User: The target is a PadR family transcriptional regulator from Saccharothrix saharensis.

Target sequence: MTPHTRVVLAAVLANHARGEETYGSAVSTERGMYPATVIPILHRIEVLGWLTSRVESDDEWPGDRPRRRYYRPVPGYDARIRDALAEADRRRPLPTLAPLPAKRRTNPG

Starting minibinder: MSLRELFRLVERLRRRARRGEDVRADLRDIIKILRDVSRGDPFLEELYYVFKQMMKRGSDPSEIVEQIYDALKAFLETLEEQ

Here is the predicted structure of the unmutated complex.
Amino acid sequence: MTPHTRVVLAAVLANHARGEETYGSAVSTERGMYPATVIPILHRIEVLGWLTSRVESDDEWPGDRPRRRYYRPVPGYDARIRDALAEADRRRPLPTLAPLPAKRRTNPG
Amino acid sequence: MSLRELFRLVERLRRRARRGEDVRADLRDIIKILRDVSRGDPFLEELYYVFKQMMKRGSDPSEIVEQIYDALKAFLETLEEQ
Repeated sequence: MTPHTRVVLAAVLANHARGEETYGSAVSTERGMYPATVIPILHRIEVLGWLTSRVESDDEWPGDRPRRRYYRPVPGYDARIRDALAEADRRRPLPTLAPLPAKRRTNPG
Repeated sequence: MSLRELFRLVERLRRRARRGEDVRADLRDIIKILRDVSRGDPFLEELYYVFKQMMKRGSDPSEIVEQIYDALKAFLETLEEQ
């Protein structure tokens, strides 16, 4: 699982925990990734069957931009996604996502 | 024109851009083709919009070509896995 994929999945889970669906430019803004990187990752994860999506409805769409595609975990898959992220972090910790060692944090001055 | 044919055009344009050629005119043509190819596919339409906005903001043509290349490559790889 690539670092970009881990960041995207973490964003989807965070939004889902708040009762929110995820769209590509939201991840881009929240996590500092190019939309052109995020959009294909969301598509791939949906094809894998971990996410499902819907196109923005007429009631939601303001008409001055393309319709958004909203993603959420397939029902019952949020725990599986969390477990996959935890395993990926255990095998190859990301420096920005892993806790710093206690010794390295003992003198922040 | 198919998505794969568009990808081949982008591959050639990417090599020209990496050699330092001015690719602005060809990039505009690529964006028009992407608009047509993306019709009816919300995923590709979202990508088209991203690149159209990069063009509108005056982003570096070489950078836009690289991002189109990466996005189309990822999309085609996903299709091959189905």

All structures and binding outcomes here are computed, not measured.

The first mutant is E46R+F51Q+Q67E+E77M. Binder Glu46, Phe51 and Gln67 rest on target Ile39, Ala36 and Tyr34 respectively, while Glu77 makes no lasting contact. Is it a stronger binder, a weaker one, or unchanged?

Reply: A much weaker binder, by prediction, with no reliable docking position. Losing the aromatic ring over target Ala36 may contribute, but the substitutions cannot be separated. The starting design remains the reference, the best so far, on which each mutant is built.

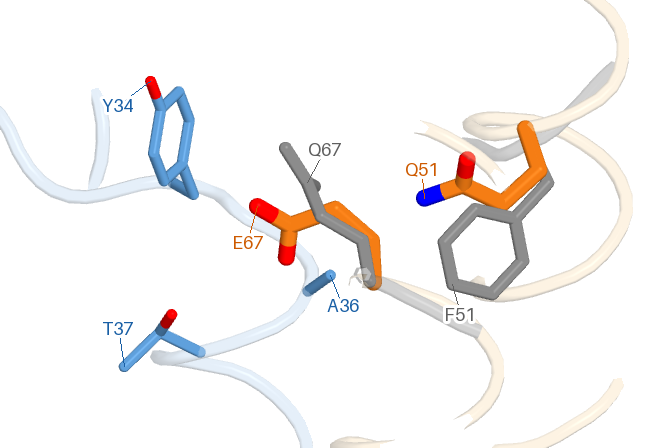
Q67E and F51Q overlaid on the reference pose near target Tyr34 and Ala36, with old side chains gray, new ones orange and target residues blue. In every panel, a dashed line is a polar contact in that particular model; a bond that most other predictions lack is treated as absent in the text.

User: Binder Leu47, in helix 3, lies against target Ala36 and Ile39. State how L47V alters the interaction.

Reply: The predicted interaction is diminished, and the binder's placement becomes uncertain. Valine is shorter and less suited to a helix, so it may fall short of this hydrophobic patch.

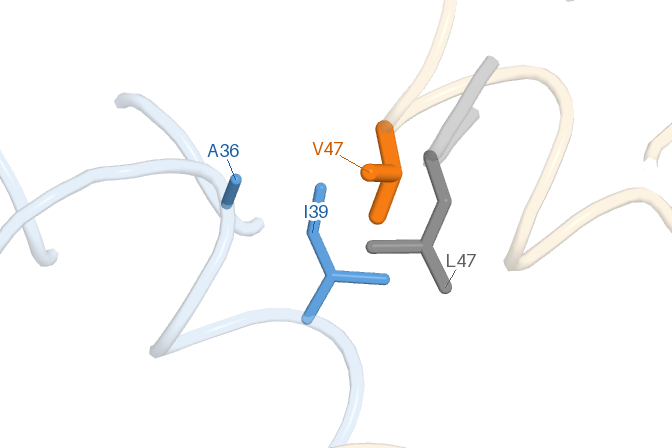
L47V beside target Ala36 and Ile39.

User: Next is P42E+E46D+A71L+E81N. Binder Pro42 grazes target Val55 and Arg69, Glu46 meets Ile39, Ala71 skims Ala36 and Pro40, and Glu81 forms a salt bridge with Arg44. How is recognition affected?

Reply: Predicted recognition suffers badly, and no dependable complex emerges. Asparagine cannot keep the salt bridge, and leucine may crowd the space alanine occupies, though neither is tested alone.

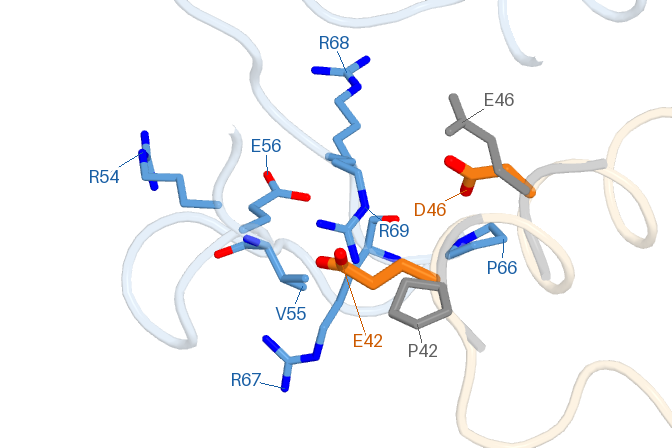
P42E and E46D overlaid on the reference pose near target Val55, Arg68 and Arg69.

User: Binder Ala74 sits against target Pro40, while binder Glu77 has no regular partner. Is A74L+E77G harmful or helpful?

Reply: Harmful, the prediction suggests, with the binding mode unresolved. Leucine may be too bulky against the proline ring, and glycine may loosen helix 4.

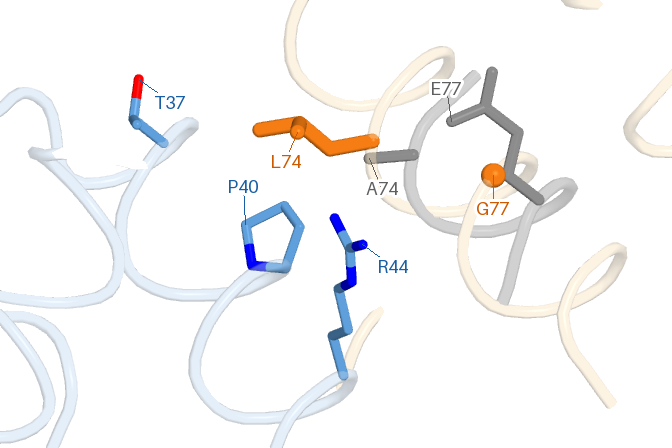
A74L and E77G near target Pro40 and Arg44.

User: Binder Glu46 contacts target Ile39, and binder Phe75 contacts target His43. Does E46Q+F75L weaken or strengthen the grip?

Reply: It weakens the modelled grip. There is no trustworthy arrangement to inspect, but removing a charge or the ring beside the histidine could be responsible.

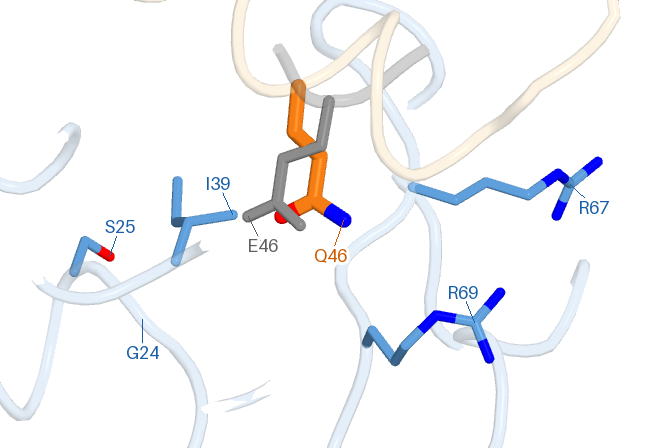
E46Q near target Ile39, Arg67 and Arg69.

User: Binder Pro42 brushes target Val55 and Arg69, Phe43 and Phe75 meet target His43, and Tyr49 covers target Pro66. Sort P42R+F43Y+Y49W+F75R as stronger, weaker or unchanged.

Reply: Far weaker in the prediction, which finds no convincing fit. The added arginines may be unwelcome on a target face already rich in arginine.

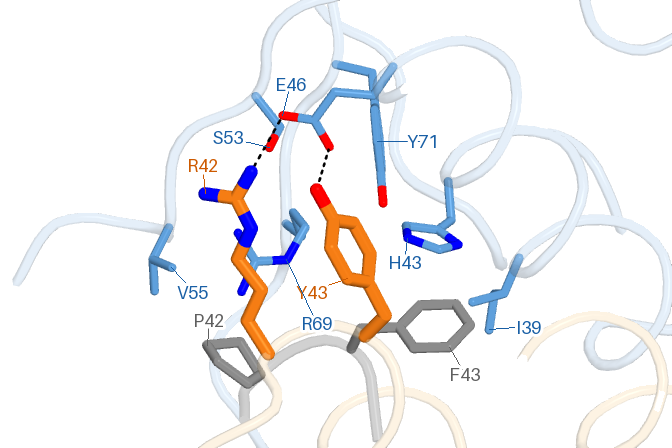
F43Y and P42R near target His43, Val55 and Arg69.

User: How does F43Y+Y49W+F51V+E81K alter the interaction? Binder Phe43, Tyr49 and Phe51 touch target His43, Pro66 and Ala36 respectively, and Glu81 pairs with target Arg44.

Reply: The computed interaction is greatly diminished, leaving the docking unclear. Lysine would face Arg44 with a like charge, and valine may cover Ala36 poorly.

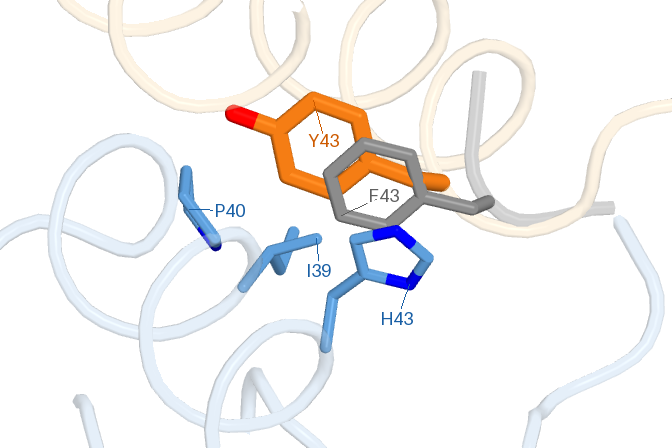
F43Y overlaid on the reference pose near target Ile39, Pro40 and His43.

User: Help me understand how F43P+E63S affects recognition. Binder Phe43 leans on target His43, and binder Glu63 only just reaches target Tyr34.

Reply: Predicted recognition improves greatly, and this mutant becomes the reference. Pro43 keeps the His43 contact, Ser63 has no stable partner, and binder Thr78 now also meets target Arg44. A compact proline near the start of helix 3 may let the binder seat more closely, although the serine could share the credit.

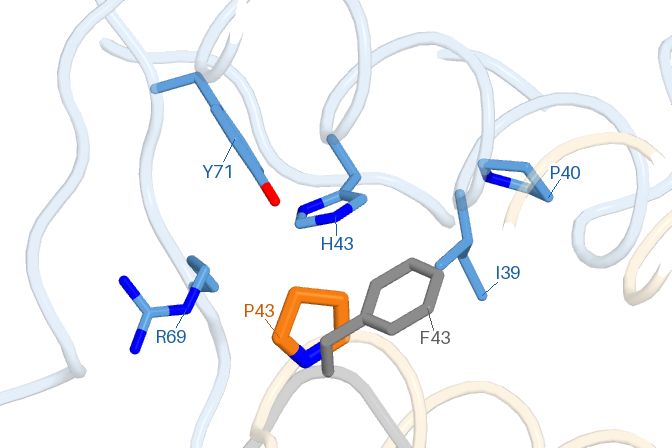
F43P near target His43, Arg69 and Tyr71.

User: Binder Pro42 now rests on target Arg69, Phe75 on Ile39, Pro40 and His43, and Gln82 on Val47, while Glu81 bridges to Arg44. Is P42G+F75W+E81D+Q82Y harmful or helpful?

Reply: Very harmful, by prediction. Gly42 hardly reaches target Arg69, Trp75 loses Ile39, Asp81 loses the salt bridge, and Tyr82 merely grazes Leu48. Binder Pro43 gains target Arg69, but binder Ala74 leaves target Pro40. The larger tryptophan may shift helix 4, and aspartate may be too short to reach its partner.

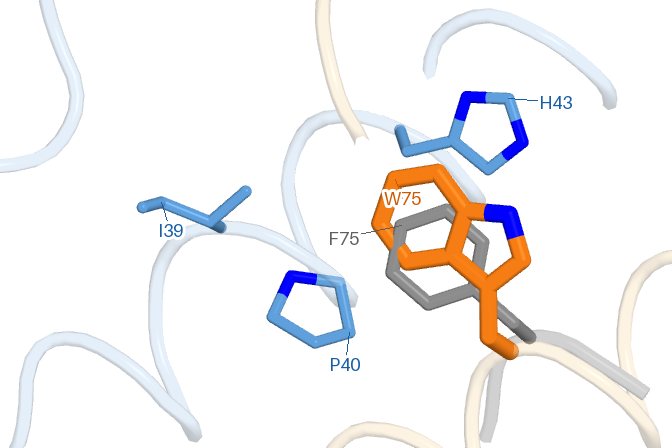
F75W beside target Ile39, Pro40 and His43.

User: Does P43A+L47A+Y49I+A71G weaken or strengthen the grip? Binder Pro43 touches target His43, Leu47 touches Ala36 and Ile39, Tyr49 touches Pro66, and Ala71 skims Ala36 and Pro40.

Reply: It sharply weakens the expected grip, and the binder finds no settled position. Every replacement is smaller, which probably strips away too much nonpolar surface.

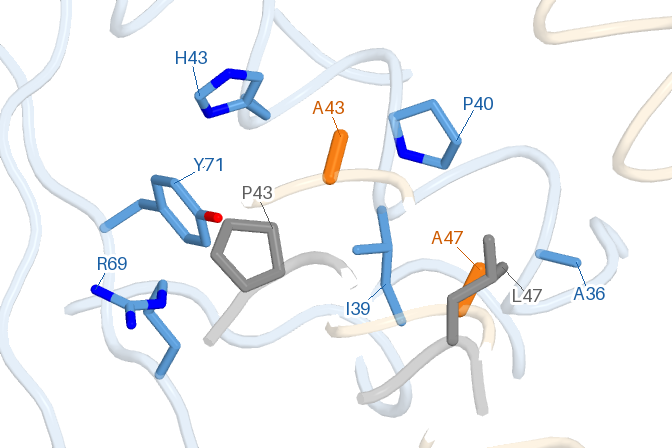
P43A and L47A near target Ala36, Ile39 and His43.

User: Binder Glu81 has its salt bridge to target Arg44. Does E81L give a stronger binder, a weaker one, or no change?

Reply: A stronger predicted binder, and the new reference. Leu81 lies against target Arg44 and Leu48. Arginine has a hydrocarbon stem, and covering it along with the nearby leucine may be worth more than a salt bridge that competes with water.

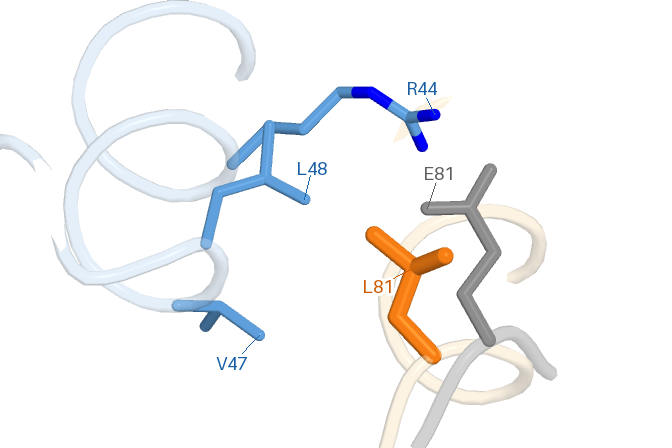
E81L beside target Arg44, Val47 and Leu48.

User: Binder Pro43 contacts target His43, and binder Glu66 has no persistent contact. State what P43S+E66Y does to the interaction.

Reply: It diminishes the modelled interaction. Ser43 trades His43 for a hydrogen bond to target Tyr71, and Tyr66 stays unengaged. Binder Pro42 and Leu47 pick up target Val55 and Ile39 respectively. These gains do not explain the decline; proline's rigidity may matter more.

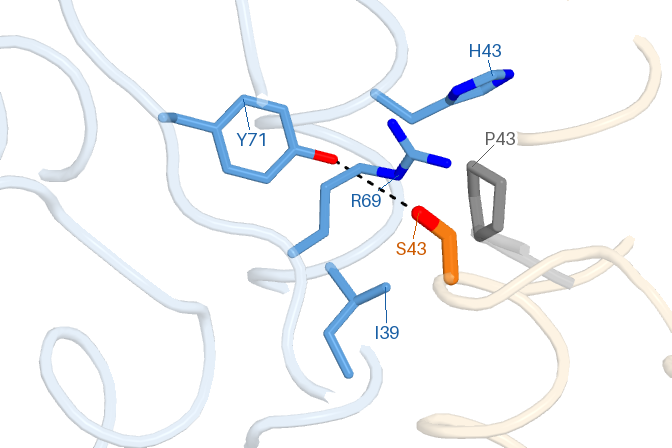
P43S near target His43 and Tyr71.

User: I wonder how P42T+Y49W+V50A+L72V affects recognition. Binder Pro42, Tyr49 and Val50 meet target Arg69, Pro66 and Pro35 respectively, while Leu72 makes no lasting contact.

Reply: Recognition is predicted to improve, so this becomes the reference. Thr42 and Ala50 keep the same partners, and Trp49 spans target Arg65 and Pro66. Binder Glu46 leaves target Ile39 to lie against Arg68 and hydrogen-bond to the Arg69 backbone. Helix 3 may fit this target loop better. Y49W also appears in much poorer mutants, so the gain belongs to the combination.

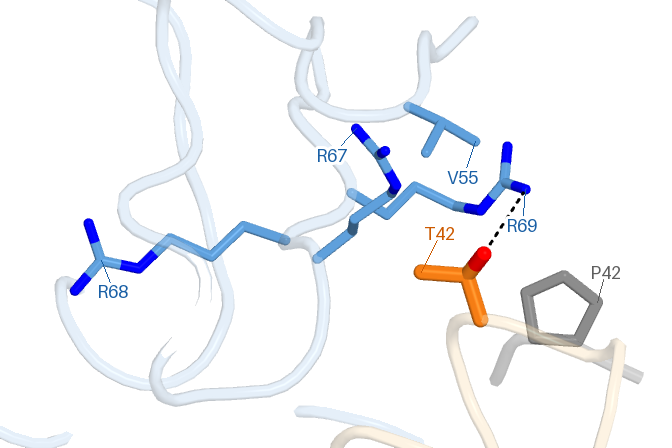
P42T near target Val55, Arg68 and Arg69.

User: Binder Glu11 has no regular partner, and binder Thr78 touches target His43, Arg44 and Val47. Is E11R+T78I harmful or helpful?

Reply: Neither, as computed, so the reference stands. Arg11 stays unengaged, and Ile78 adds target Pro40. Binder Glu77 gains a salt bridge to target Arg44 as binder Leu81 loses touch with it, perhaps an even trade.

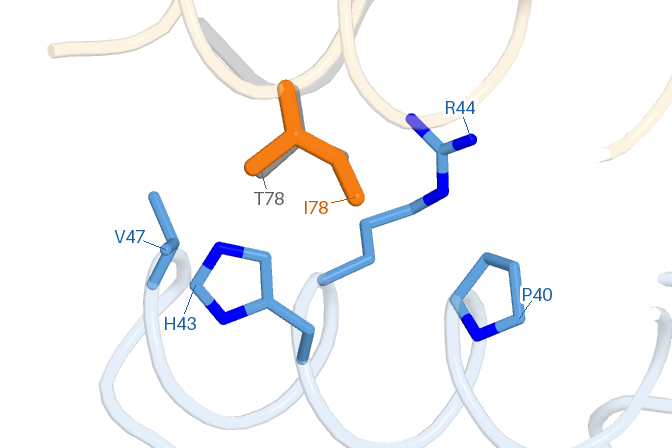
T78I among target Pro40, His43, Arg44 and Val47.

User: Binder Ile33 makes no stable target contact, while Leu81 covers target Arg44 and Leu48. Does I33V+L81M weaken or strengthen the grip?

Reply: Neither; the predicted grip is essentially unchanged, and the pair is not kept. Val33 remains unengaged and Met81 covers the same residues, suggesting that either hydrophobic side chain serves.

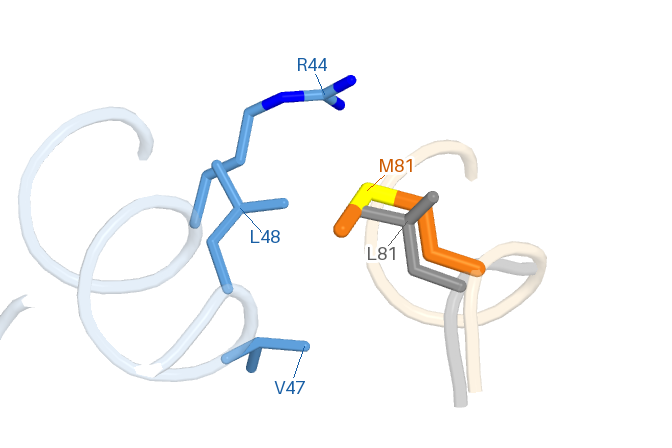
L81M beside target Arg44 and Leu48.

User: Sort T78I alone as stronger, weaker or unchanged. The binder's threonine sits among target His43, Arg44 and Val47.

Reply: No real change in predicted binding, so Thr78 stays. Isoleucine keeps those contacts and adds target Pro40 without evident benefit. The threonine hydroxyl seems dispensable.

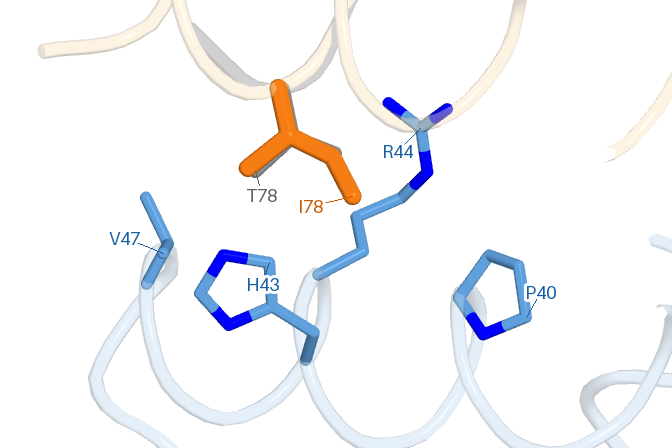
T78I near target Pro40, His43, Arg44 and Val47.

User: Binder Val23 lies in a loop without a consistent target partner. How does V23I alter the interaction?

Reply: It leaves the computed interaction about the same and is not adopted. Ile23 probably lies too far from the target to matter.

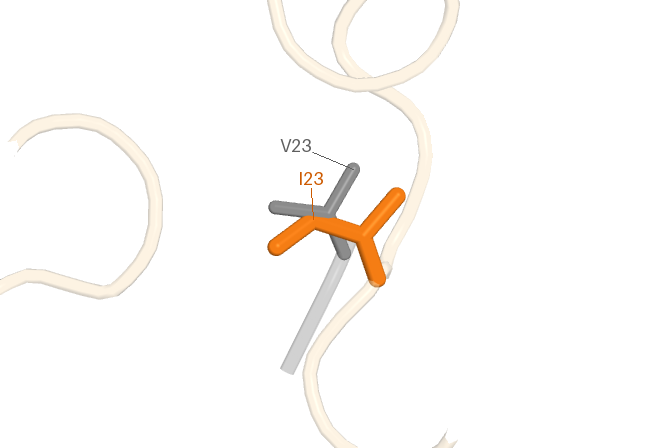
V23I, with no target residue close enough to draw.

User: What happens to recognition with L47N+Q67E+A74G+F75W? Binder Leu47 meets target Ala36, Gln67 meets Tyr34, Ala74 meets Pro40, and Phe75 meets Ile39, Pro40 and His43.

Reply: Predicted recognition suffers severely, with no credible bound arrangement. Polar asparagine, flexible glycine and bulky tryptophan could each disturb the hydrophobic centre of the interface.

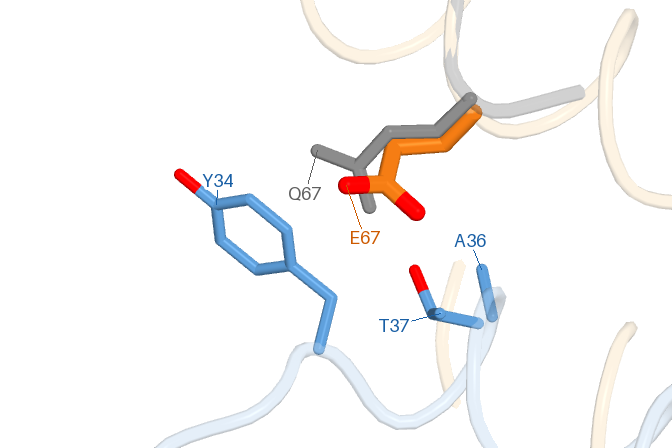
Q67E overlaid on the reference pose near target Tyr34 and Ala36.

User: Binder Ser62, in helix 4, has no sustained target contact. Is S62A harmful or helpful?

Reply: Neither, the prediction suggests, and the reference stays. Ala62 also lacks a partner, which likely explains the indifference.

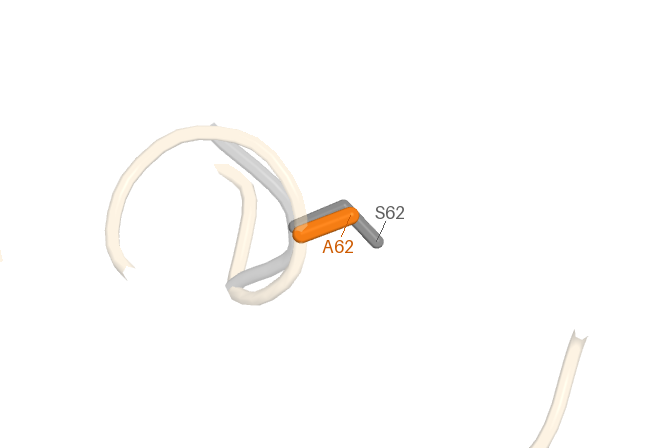
S62A, with no target residue near enough to show.

User: Which design comes out best, and what does this target want from a binder?

Reply: The best carries P42T+F43P+Y49W+V50A+E63S+L72V+E81L and is predicted to bind far better than the start.

Its sequence: MSLRELFRLVERLRRRARRGEDVRADLRDIIKILRDVSRGDTPLEELYWAFKQMMKRGSDPSSIVEQIYDAVKAFLETLELQ

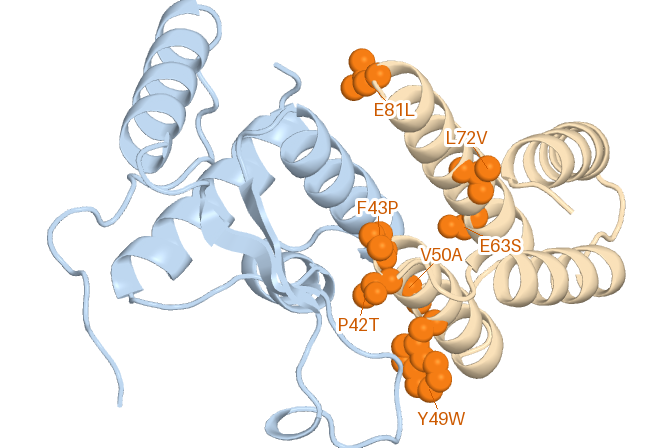
The final complex, with the target pale blue, the binder pale orange and side chains that differ from the start as orange spheres.

The predictions favor a largely nonpolar face on binder helices 3 and 4. At its centre, Leu47 and Phe51 cover target Ala36, small Ala50 and Ala74 meet target Pro35 and Pro40, and Phe75 spans target Ile39, Pro40 and His43. Binder Gln67 and Gln82 flank it, on target Tyr34 and Val47.

Along helix 3, they favor proline at 43 against target His43 and Arg69, with Thr42, Glu46 and Trp49 engaging the target stretch from Arg65 to Arg69, though that evidence comes from combined substitutions. Along helix 4, position 78 accepts threonine or isoleucine, and position 81 does best with leucine or methionine over target Arg44 and Leu48.

They disfavor shortening binder Leu47. With less certainty, since these changes come in groups, they also argue against replacing Phe51, Ala74 or Phe75, putting glycine into the contact helices, and adding positive charge opposite the target's arginines.